Substitutions in a minibinder against SecB

The target is preprotein translocase subunit SecB from Prevotellaceae.

Target sequence: MKSDINIEYGIIELQEESYKFNYDIDLSQLDKAKLEFQFEHNISVSTQPEGIIITMRVHLMYNAEEVILQGVRAVFAVKPFHNFVNEIQEDGFEVTNPSLIDTFISVCIGAIRGMLAKNLKGTPIESVVLPLVPMKVISANSTKKRK

Starting binder sequence: GLFNPLGLIPPDLKRRLDEVMDEINAERGLSREDVRQRILDRFGDEDVEVVVTSEGEVFVVFERDGKRSLVILPLKRPEELKN

Predicted starting complex, target first:
């Protein structure tokens, strides 16, 4: 009977992938209504060691110019790995529990929020915080369907 | 299933988003649903999702050619936002 196999997971790596602050932008008259965040991520599979790799970058824009780039790289162990990752192909992979990927994404967002809080200390935008992100807008397992 | 990556917003969508946000921010007394619907209406030709929080945070997700973009923008006067 295979239906009750437990999946265990953990973090193997969690590293700042990048940080850039554009000091050329004039923030002395900051209008917080002109700040915006944009996200990038890539999710892939590692086979040696077995794990899920997430690279995520957040871009803080001010008046259409990038003020901050903050990136994180994380590697998650999942055991038993082949009970989680079903197929690995050139253009992607499939998993048995997509909600676990959403959990890993949430960990990365939290890490970026913490890194930004540290990195922005002493800057004119020290008070800026990456807001809470609803899972429905960030979930990696979205398919093309009506809402 | 396969995972849709998040990437930066295409410039043409960014210009249109900025235009509708300017129009929204020029008005007062809008509700969260008013803001959401204005954005949805402006992007009727695109695959878009919008969430507006009670704190005046606007989350906009575009999907085009199998790629998603997430932009988070504040409303100018979140304290005036209605229900």
């Amino acid at each position: 009977m295979k239906s009750d196999i437990n999946i265990e997971y953990g973090i193997i790596e969690l590293q700042e992938e990048s940080y850039k602050f554009n000091y050329d932008i004039d923030l002395s008259q900051l209008d917080k209504a002109k700040l915006e965040f944009q996200f990038e991520h890539n999710i892939s599979v590692s086979t040696q060691p077995e794990g899920i790799i997430i690279t995520m970058r957040v871009h803080l824009m001010y008046n259409a110019e990038e003020v901050i780039l903050q990136g994180v790289r994380a590697v998650f162990a999942v055991k038993p790995f082949h009970n989680f990752v079903n197929e690995i192909q050139e253009d992607g992979f499939e998993v048995t529990n997509p909600s676990l990927i959403d959990t890993f994404i949430s960990v990365c967002i939290g890490a970026i929020r913490g890194m930004l809080a540290k990195n922005l200390k002493g800057t004119p935008i020290e008070s800026v915080v990456l807001p809470l992100v609803p899972m429905k807008v960030i979930s990696a397992n979205s398919t093309k369907k009506r809402k | 299933g396969l995972f849709n990556p998040l990437g930066l917003i295409p410039p043409d969508l960014k210009r249109r988003l900025d235009e509708v946000m300017d129009e929204i921010n020029a008005e007062r007394g809008l509700s969260r649903e008013d803001v959401r619907q204005r954005i949805l209406d402006r992007f009727g030709d695109e695959d878009v999702e919008v969430v507006v929080t009670s704190e005046g945070e606007v989350f906009v997700v575009f999907e085009r050619d199998g790629k998603r973009s997430l932009v988070i923008l504040p409303l100018k006067r979140p304290e005036e936002l209605k229900n």

All structures and binding effects described here are predicted by computation, and none has been measured in a laboratory.

Step 1 makes the substitution L70E in the binder's third strand and is predicted to be deleterious. Glutamate keeps the leucine's contacts with target F39 and V137 and adds a hydrogen bond to N141, but binder V61 and L6 lose contact with target V137 and I138, respectively. The likely cost is placing a charge against a nonpolar surface, which the new bond does not repay. The starting sequence remains the working design.

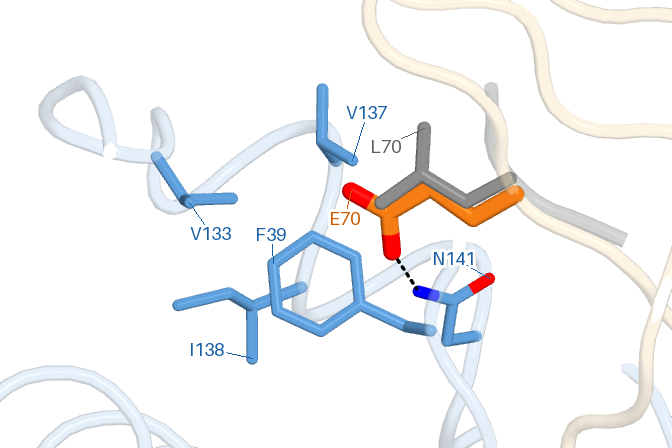
L70E beside target F39, V137 and N141, with the old side chain in gray, the new one in orange and target residues in blue. In every panel, a dashed line is a polar contact in that particular model; a bond that most other predictions lack is treated as absent in the text.

Step 2, R68M in the same strand, is predicted to be neutral. Arginine donates hydrogen bonds to the target backbone at V137 and S139, whereas methionine lies against A140, N141 and K144. The new packing may roughly offset the lost bonds. The working design keeps R68.

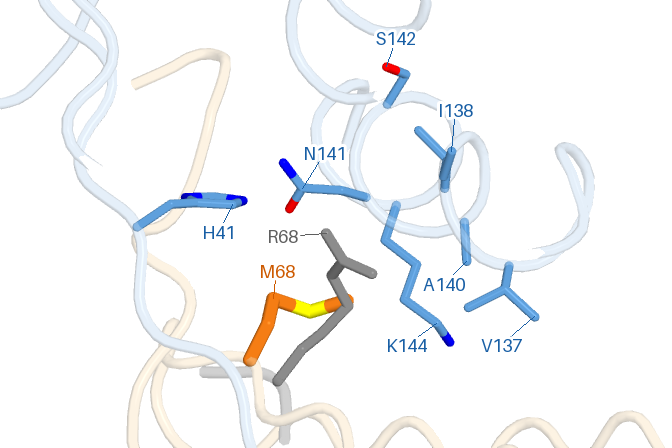
R68M with target V137, A140, N141 and K144.

Step 3 places E57F in the second strand, and predicted binding is essentially unchanged. Both side chains rest on target P131. An aromatic ring can stack well on proline, but here it reaches no additional target residue, which may be why it brings no gain. It is not retained.

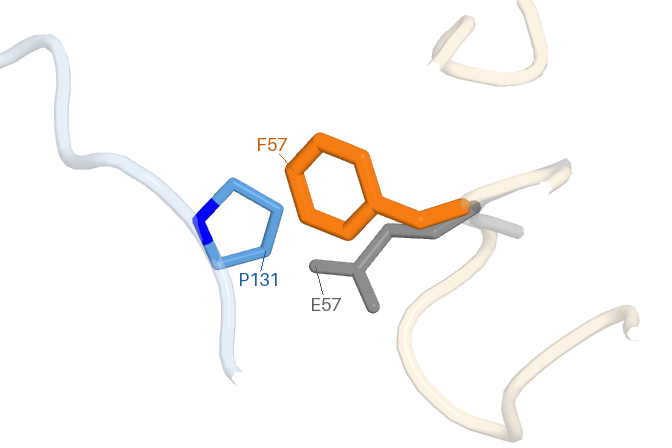
E57F next to target P131.

In step 4, R68T ranks level with the working design. Threonine gives up the arginine's bonds to the backbone of target V137 and S139, and instead touches and hydrogen bonds to N141. As with methionine, one way of meeting this stretch of the target seems about as good as another. R68 stays.

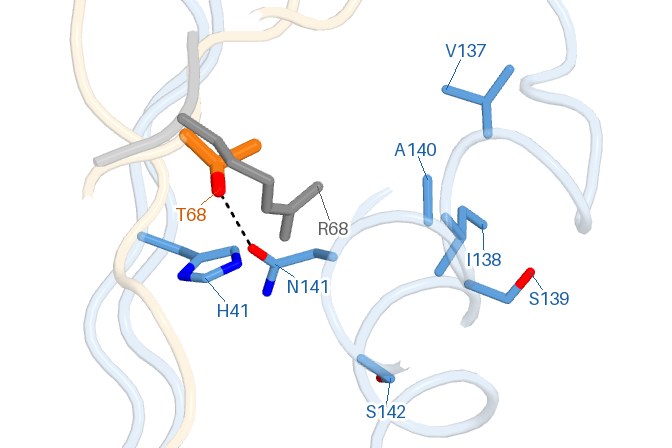
R68T among target V137, S139 and N141.

Step 5 introduces E49D in the first strand, with no appreciable computed effect. Glutamate forms a salt bridge with target K136, while the shorter aspartate loses it and only grazes K145. The bridge therefore appears to contribute little, though the substitution offers nothing in its place and is set aside.

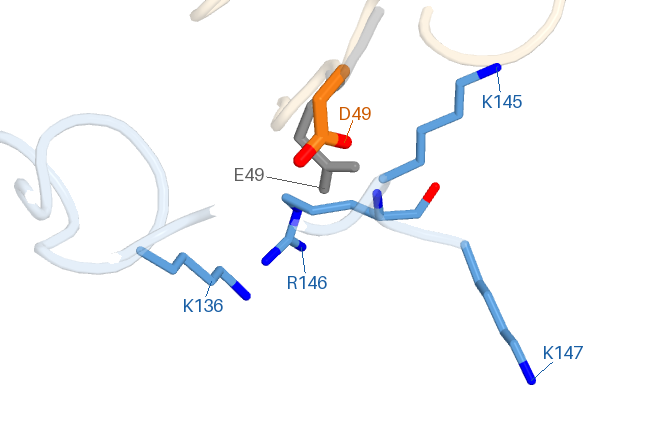
E49D with target K136 and K145.

Step 6, E49V, is predicted to be neutral. Valine removes the charge that pairs with target K136 and makes no lasting contact of its own. This supports the view that the pair is dispensable, as salt bridges often are when water competes for both partners. The working design keeps E49.

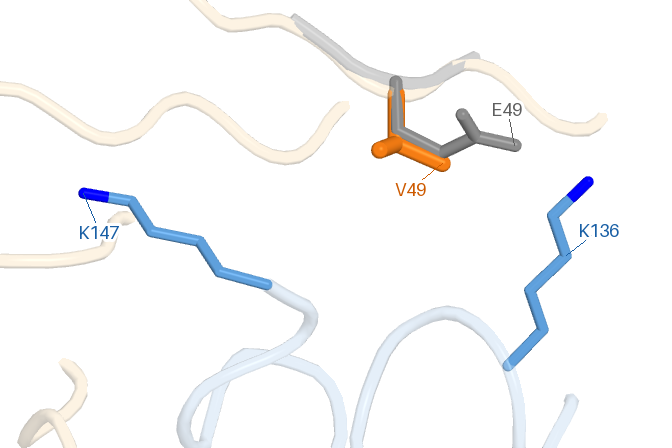
E49V with target K136 and K147.

Step 7 makes L73R in the third strand, and the design is predicted to bind more tightly. Leucine lies against target E36 without complementing its charge. Arginine keeps that contact and adds a salt bridge, the likely source of the gain. E36 also has binder K14 and the like-charged D18 nearby, so more positive charge may be especially useful here. Target Q38 meanwhile trades packing with binder V71 for I9, and binder P74 loosens from target A33. L73R joins the working design.

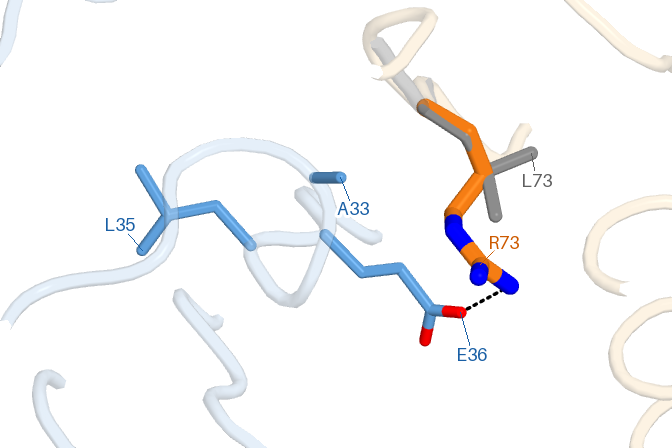
L73R beside target A33, L35 and E36.

In step 8, L70V neither improves nor impairs predicted binding. Valine still covers target F39 and V137, although the backbone hydrogen bond to F39 drops out of the model. Taken with L70E, this suggests that nonpolar character matters more at this position than exact size. L70 is kept.

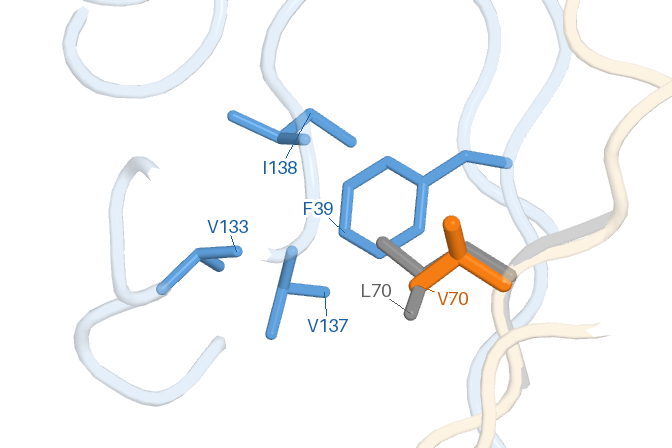
L70V against target F39, V133, V137 and I138.

Step 9, D47T in a binder loop, ranks about the same as the working design. Aspartate only brushes target K144, and threonine has no consistent partner, so there seems to be little at stake at this site. Binder R68 also loses its bond to the backbone of target S139 without evident cost. D47 stays.

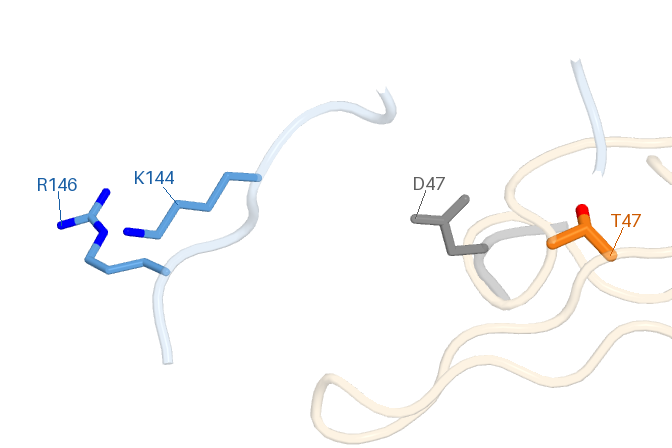
D47T with target K144 and R146.

Step 10 brings P74F into the third strand and is computed to be favorable. Proline makes only glancing contact with target K32, A33 and L35, whereas phenylalanine settles against L35, F37 and P131. The large ring probably helps by covering a hydrophobic patch that proline leaves mostly unused. Binder I72 also gains contact with target P131, and binder L2 with target E94. The working design now carries L73R and P74F.

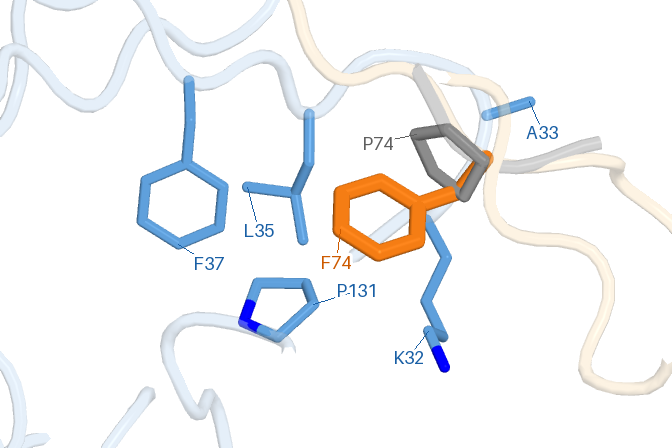
P74F among target A33, L35, F37 and P131.

Step 11, N4S in the binder's N-terminal loop, is predicted to be neutral. Asparagine skims target H41, A140 and R146, and serine has similarly faint contact with H41 and A140. Neither small polar side chain appears engaged enough to matter, and N4 is kept.

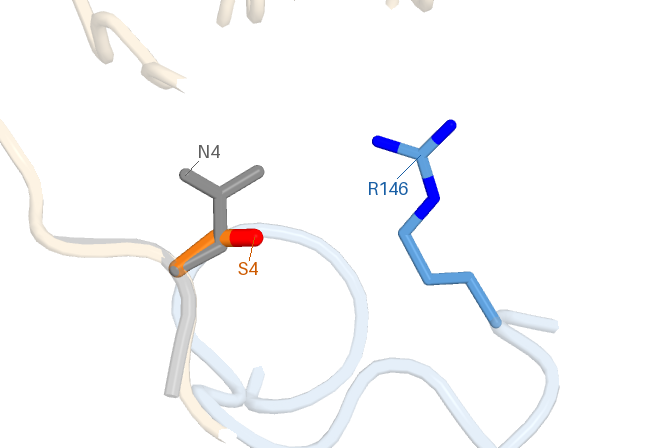
N4S with target R146.

Step 12 applies E49D to the current working design and leaves its rank about where it was. In this background glutamate has only marginal contact with target K136, and aspartate has no stable contact at all. The result agrees with the earlier substitutions at this position, and E49 remains.

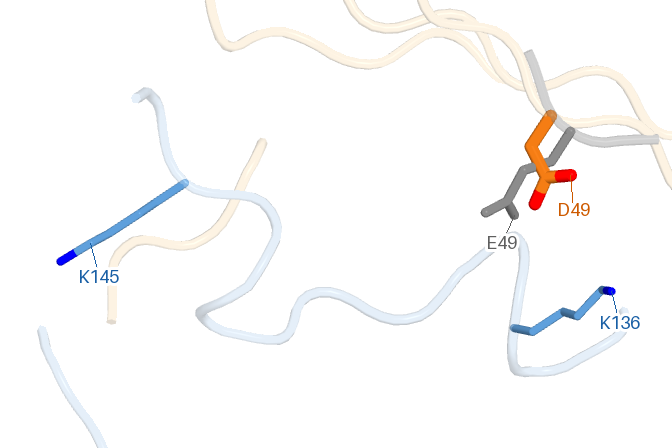
E49D shown with target K136 and K145.

With P5Q in the N-terminal loop, step 13 produces no clear change in predicted binding. Proline lightly touches target H41, while glutamine reaches N42 and hydrogen bonds to it. Binder L2, however, loses contact with target F93. These changes may cancel, or the new bond may be worth little more than the bonds to water it replaces. P5Q is not adopted.

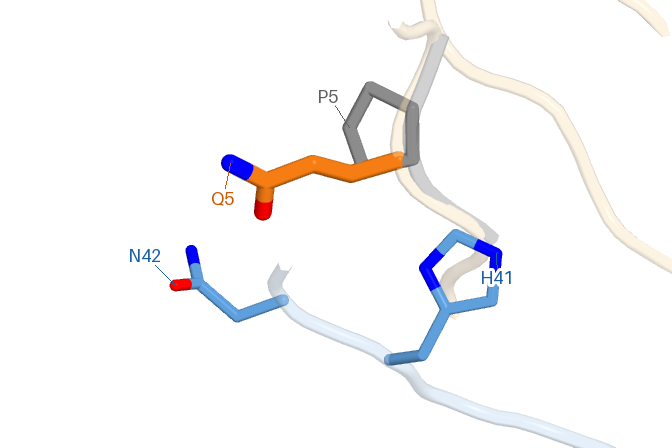
P5Q beside target H41 and N42.

Step 14, E57I, is computed to be neutral. Isoleucine sits on target P131 just as glutamate does. Charged, aromatic and branched aliphatic side chains have all fared alike here, which suggests that this contact is insensitive to their chemistry. The working design keeps E57.

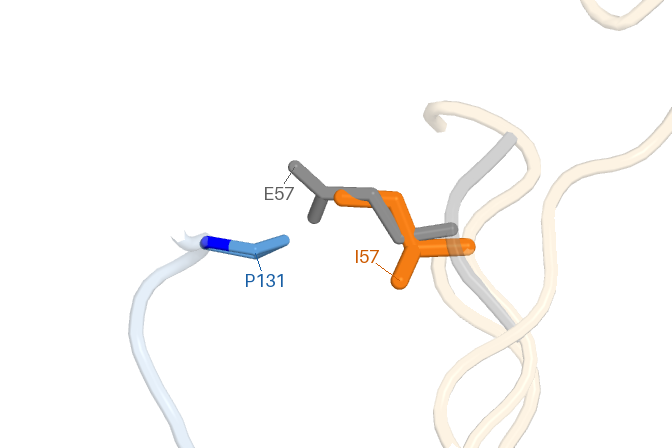
E57I next to target P131.

Step 15 changes the binder's first residue with G1Q, and the design ranks neither higher nor lower. Glycine makes a backbone hydrogen bond with target D91. Glutamine instead leans on P98, and binder L2 parts from target E94. The tip of the chain seems able to take different positions of similar value. G1 stays.

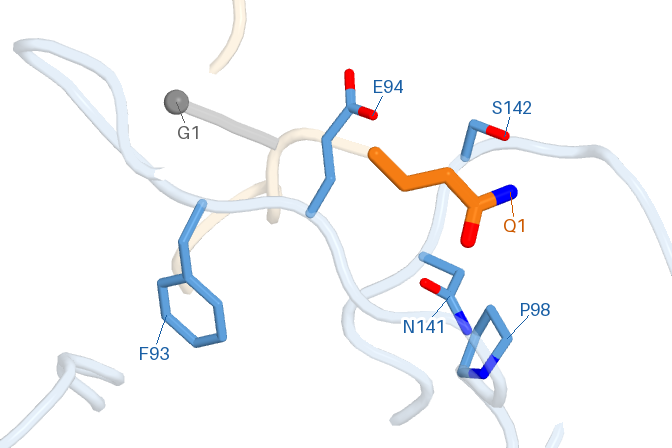
G1Q with target F93, E94 and P98, the old binder laid onto the new pose.

In step 16, N4D is predicted to leave binding much as it is. Of the asparagine's slight contacts with target H41, A140 and R146, aspartate retains only H41. Its negative charge forms no salt bridge with R146, in keeping with a position that seems peripheral. It is not carried forward.

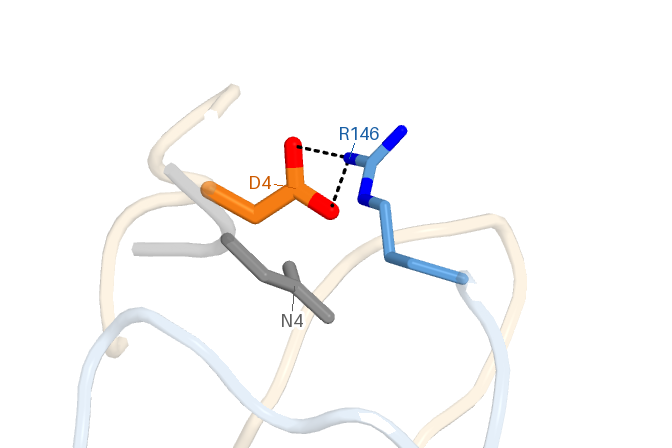
N4D with target R146.

Step 17, R73K, is predicted to be neutral. Lysine preserves the packing and salt bridge with target E36 but lacks the hydrogen bond that arginine now makes to the backbone of A33. Positive charge next to E36 thus looks like the important feature, with the backbone bond adding little. R73 is retained.

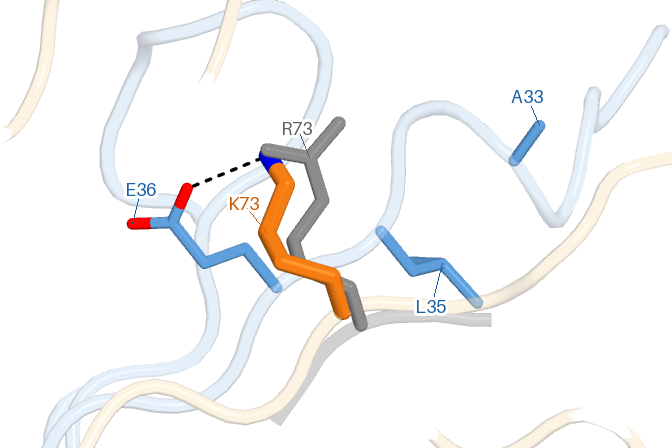
R73K beside target A33, L35 and E36.

Step 18 makes the loop substitution D47N, which ranks on a par with the working design. A faint contact with target K145 gives way to an equally faint one with R146, and binder R68 gains a bond to the backbone of target I138. As with threonine, removing this charge seems immaterial, and D47 stays.

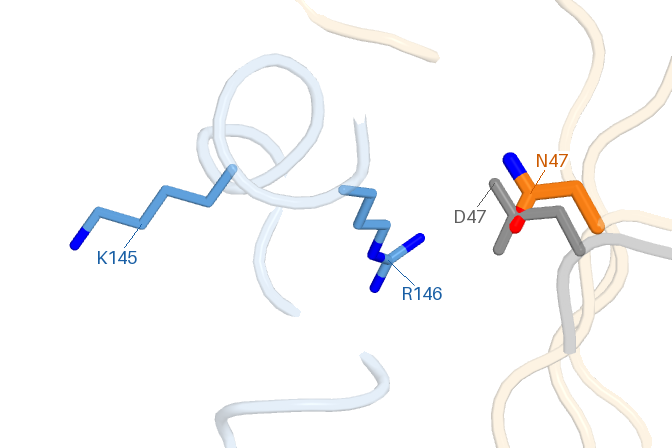
D47N with target K145 and R146.

The best design is the starting binder with L73R and P74F. It ranks far higher than the start, and its interface is predicted with confidence.

Final binder sequence: GLFNPLGLIPPDLKRRLDEVMDEINAERGLSREDVRQRILDRFGDEDVEVVVTSEGEVFVVFERDGKRSLVIRFLKRPEELKN

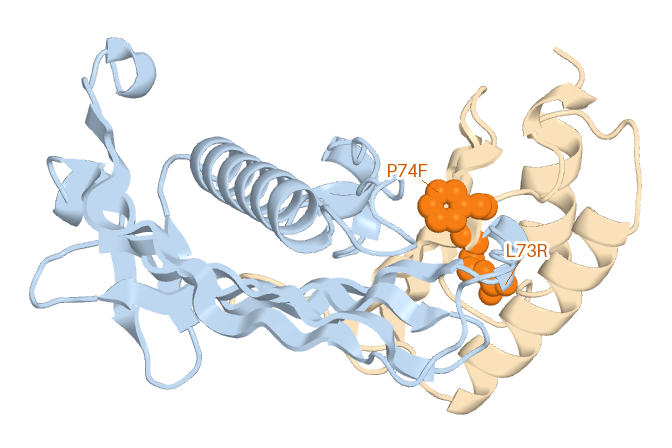
The whole final complex, with the target in pale blue, the binder in pale orange and the L73R and P74F side chains as orange spheres.

The predictions favor a binder whose third strand pairs with the target strand around F37 and matches the side chains along it. Binder position 73 does best with a positive charge, arginine or lysine, against target E36, which binder K14 also engages. Position 74 benefits from a large hydrophobic group on target L35, F37 and P131, although phenylalanine is the only replacement tested. Position 70 suits a nonpolar residue, leucine or valine, against target F39 and V137. Glutamate there is best avoided, even though it gains a hydrogen bond.

Much of the remaining modelled interface is hydrophobic and untested by substitution. Binder I72 makes a backbone hydrogen bond with target F37 and lies against F37, F39 and P131, while binder V51, F59 and V61 gather around target V137. In the binder's N-terminal loop, F3 meets target F93, V95 and I101, and binder L6, L8 and I9 follow the target from Q38 to H41. Their contacts argue for keeping them nonpolar.

Binder positions 1, 4, 5, 47, 49, 57 and 68 tolerate the substitutions tried but gain nothing from them, even where a new hydrogen bond or a more hydrophobic side chain appears. The predicted gains lie along the paired strand, in complementing the charge of target E36 and covering the nonpolar surface around target F37.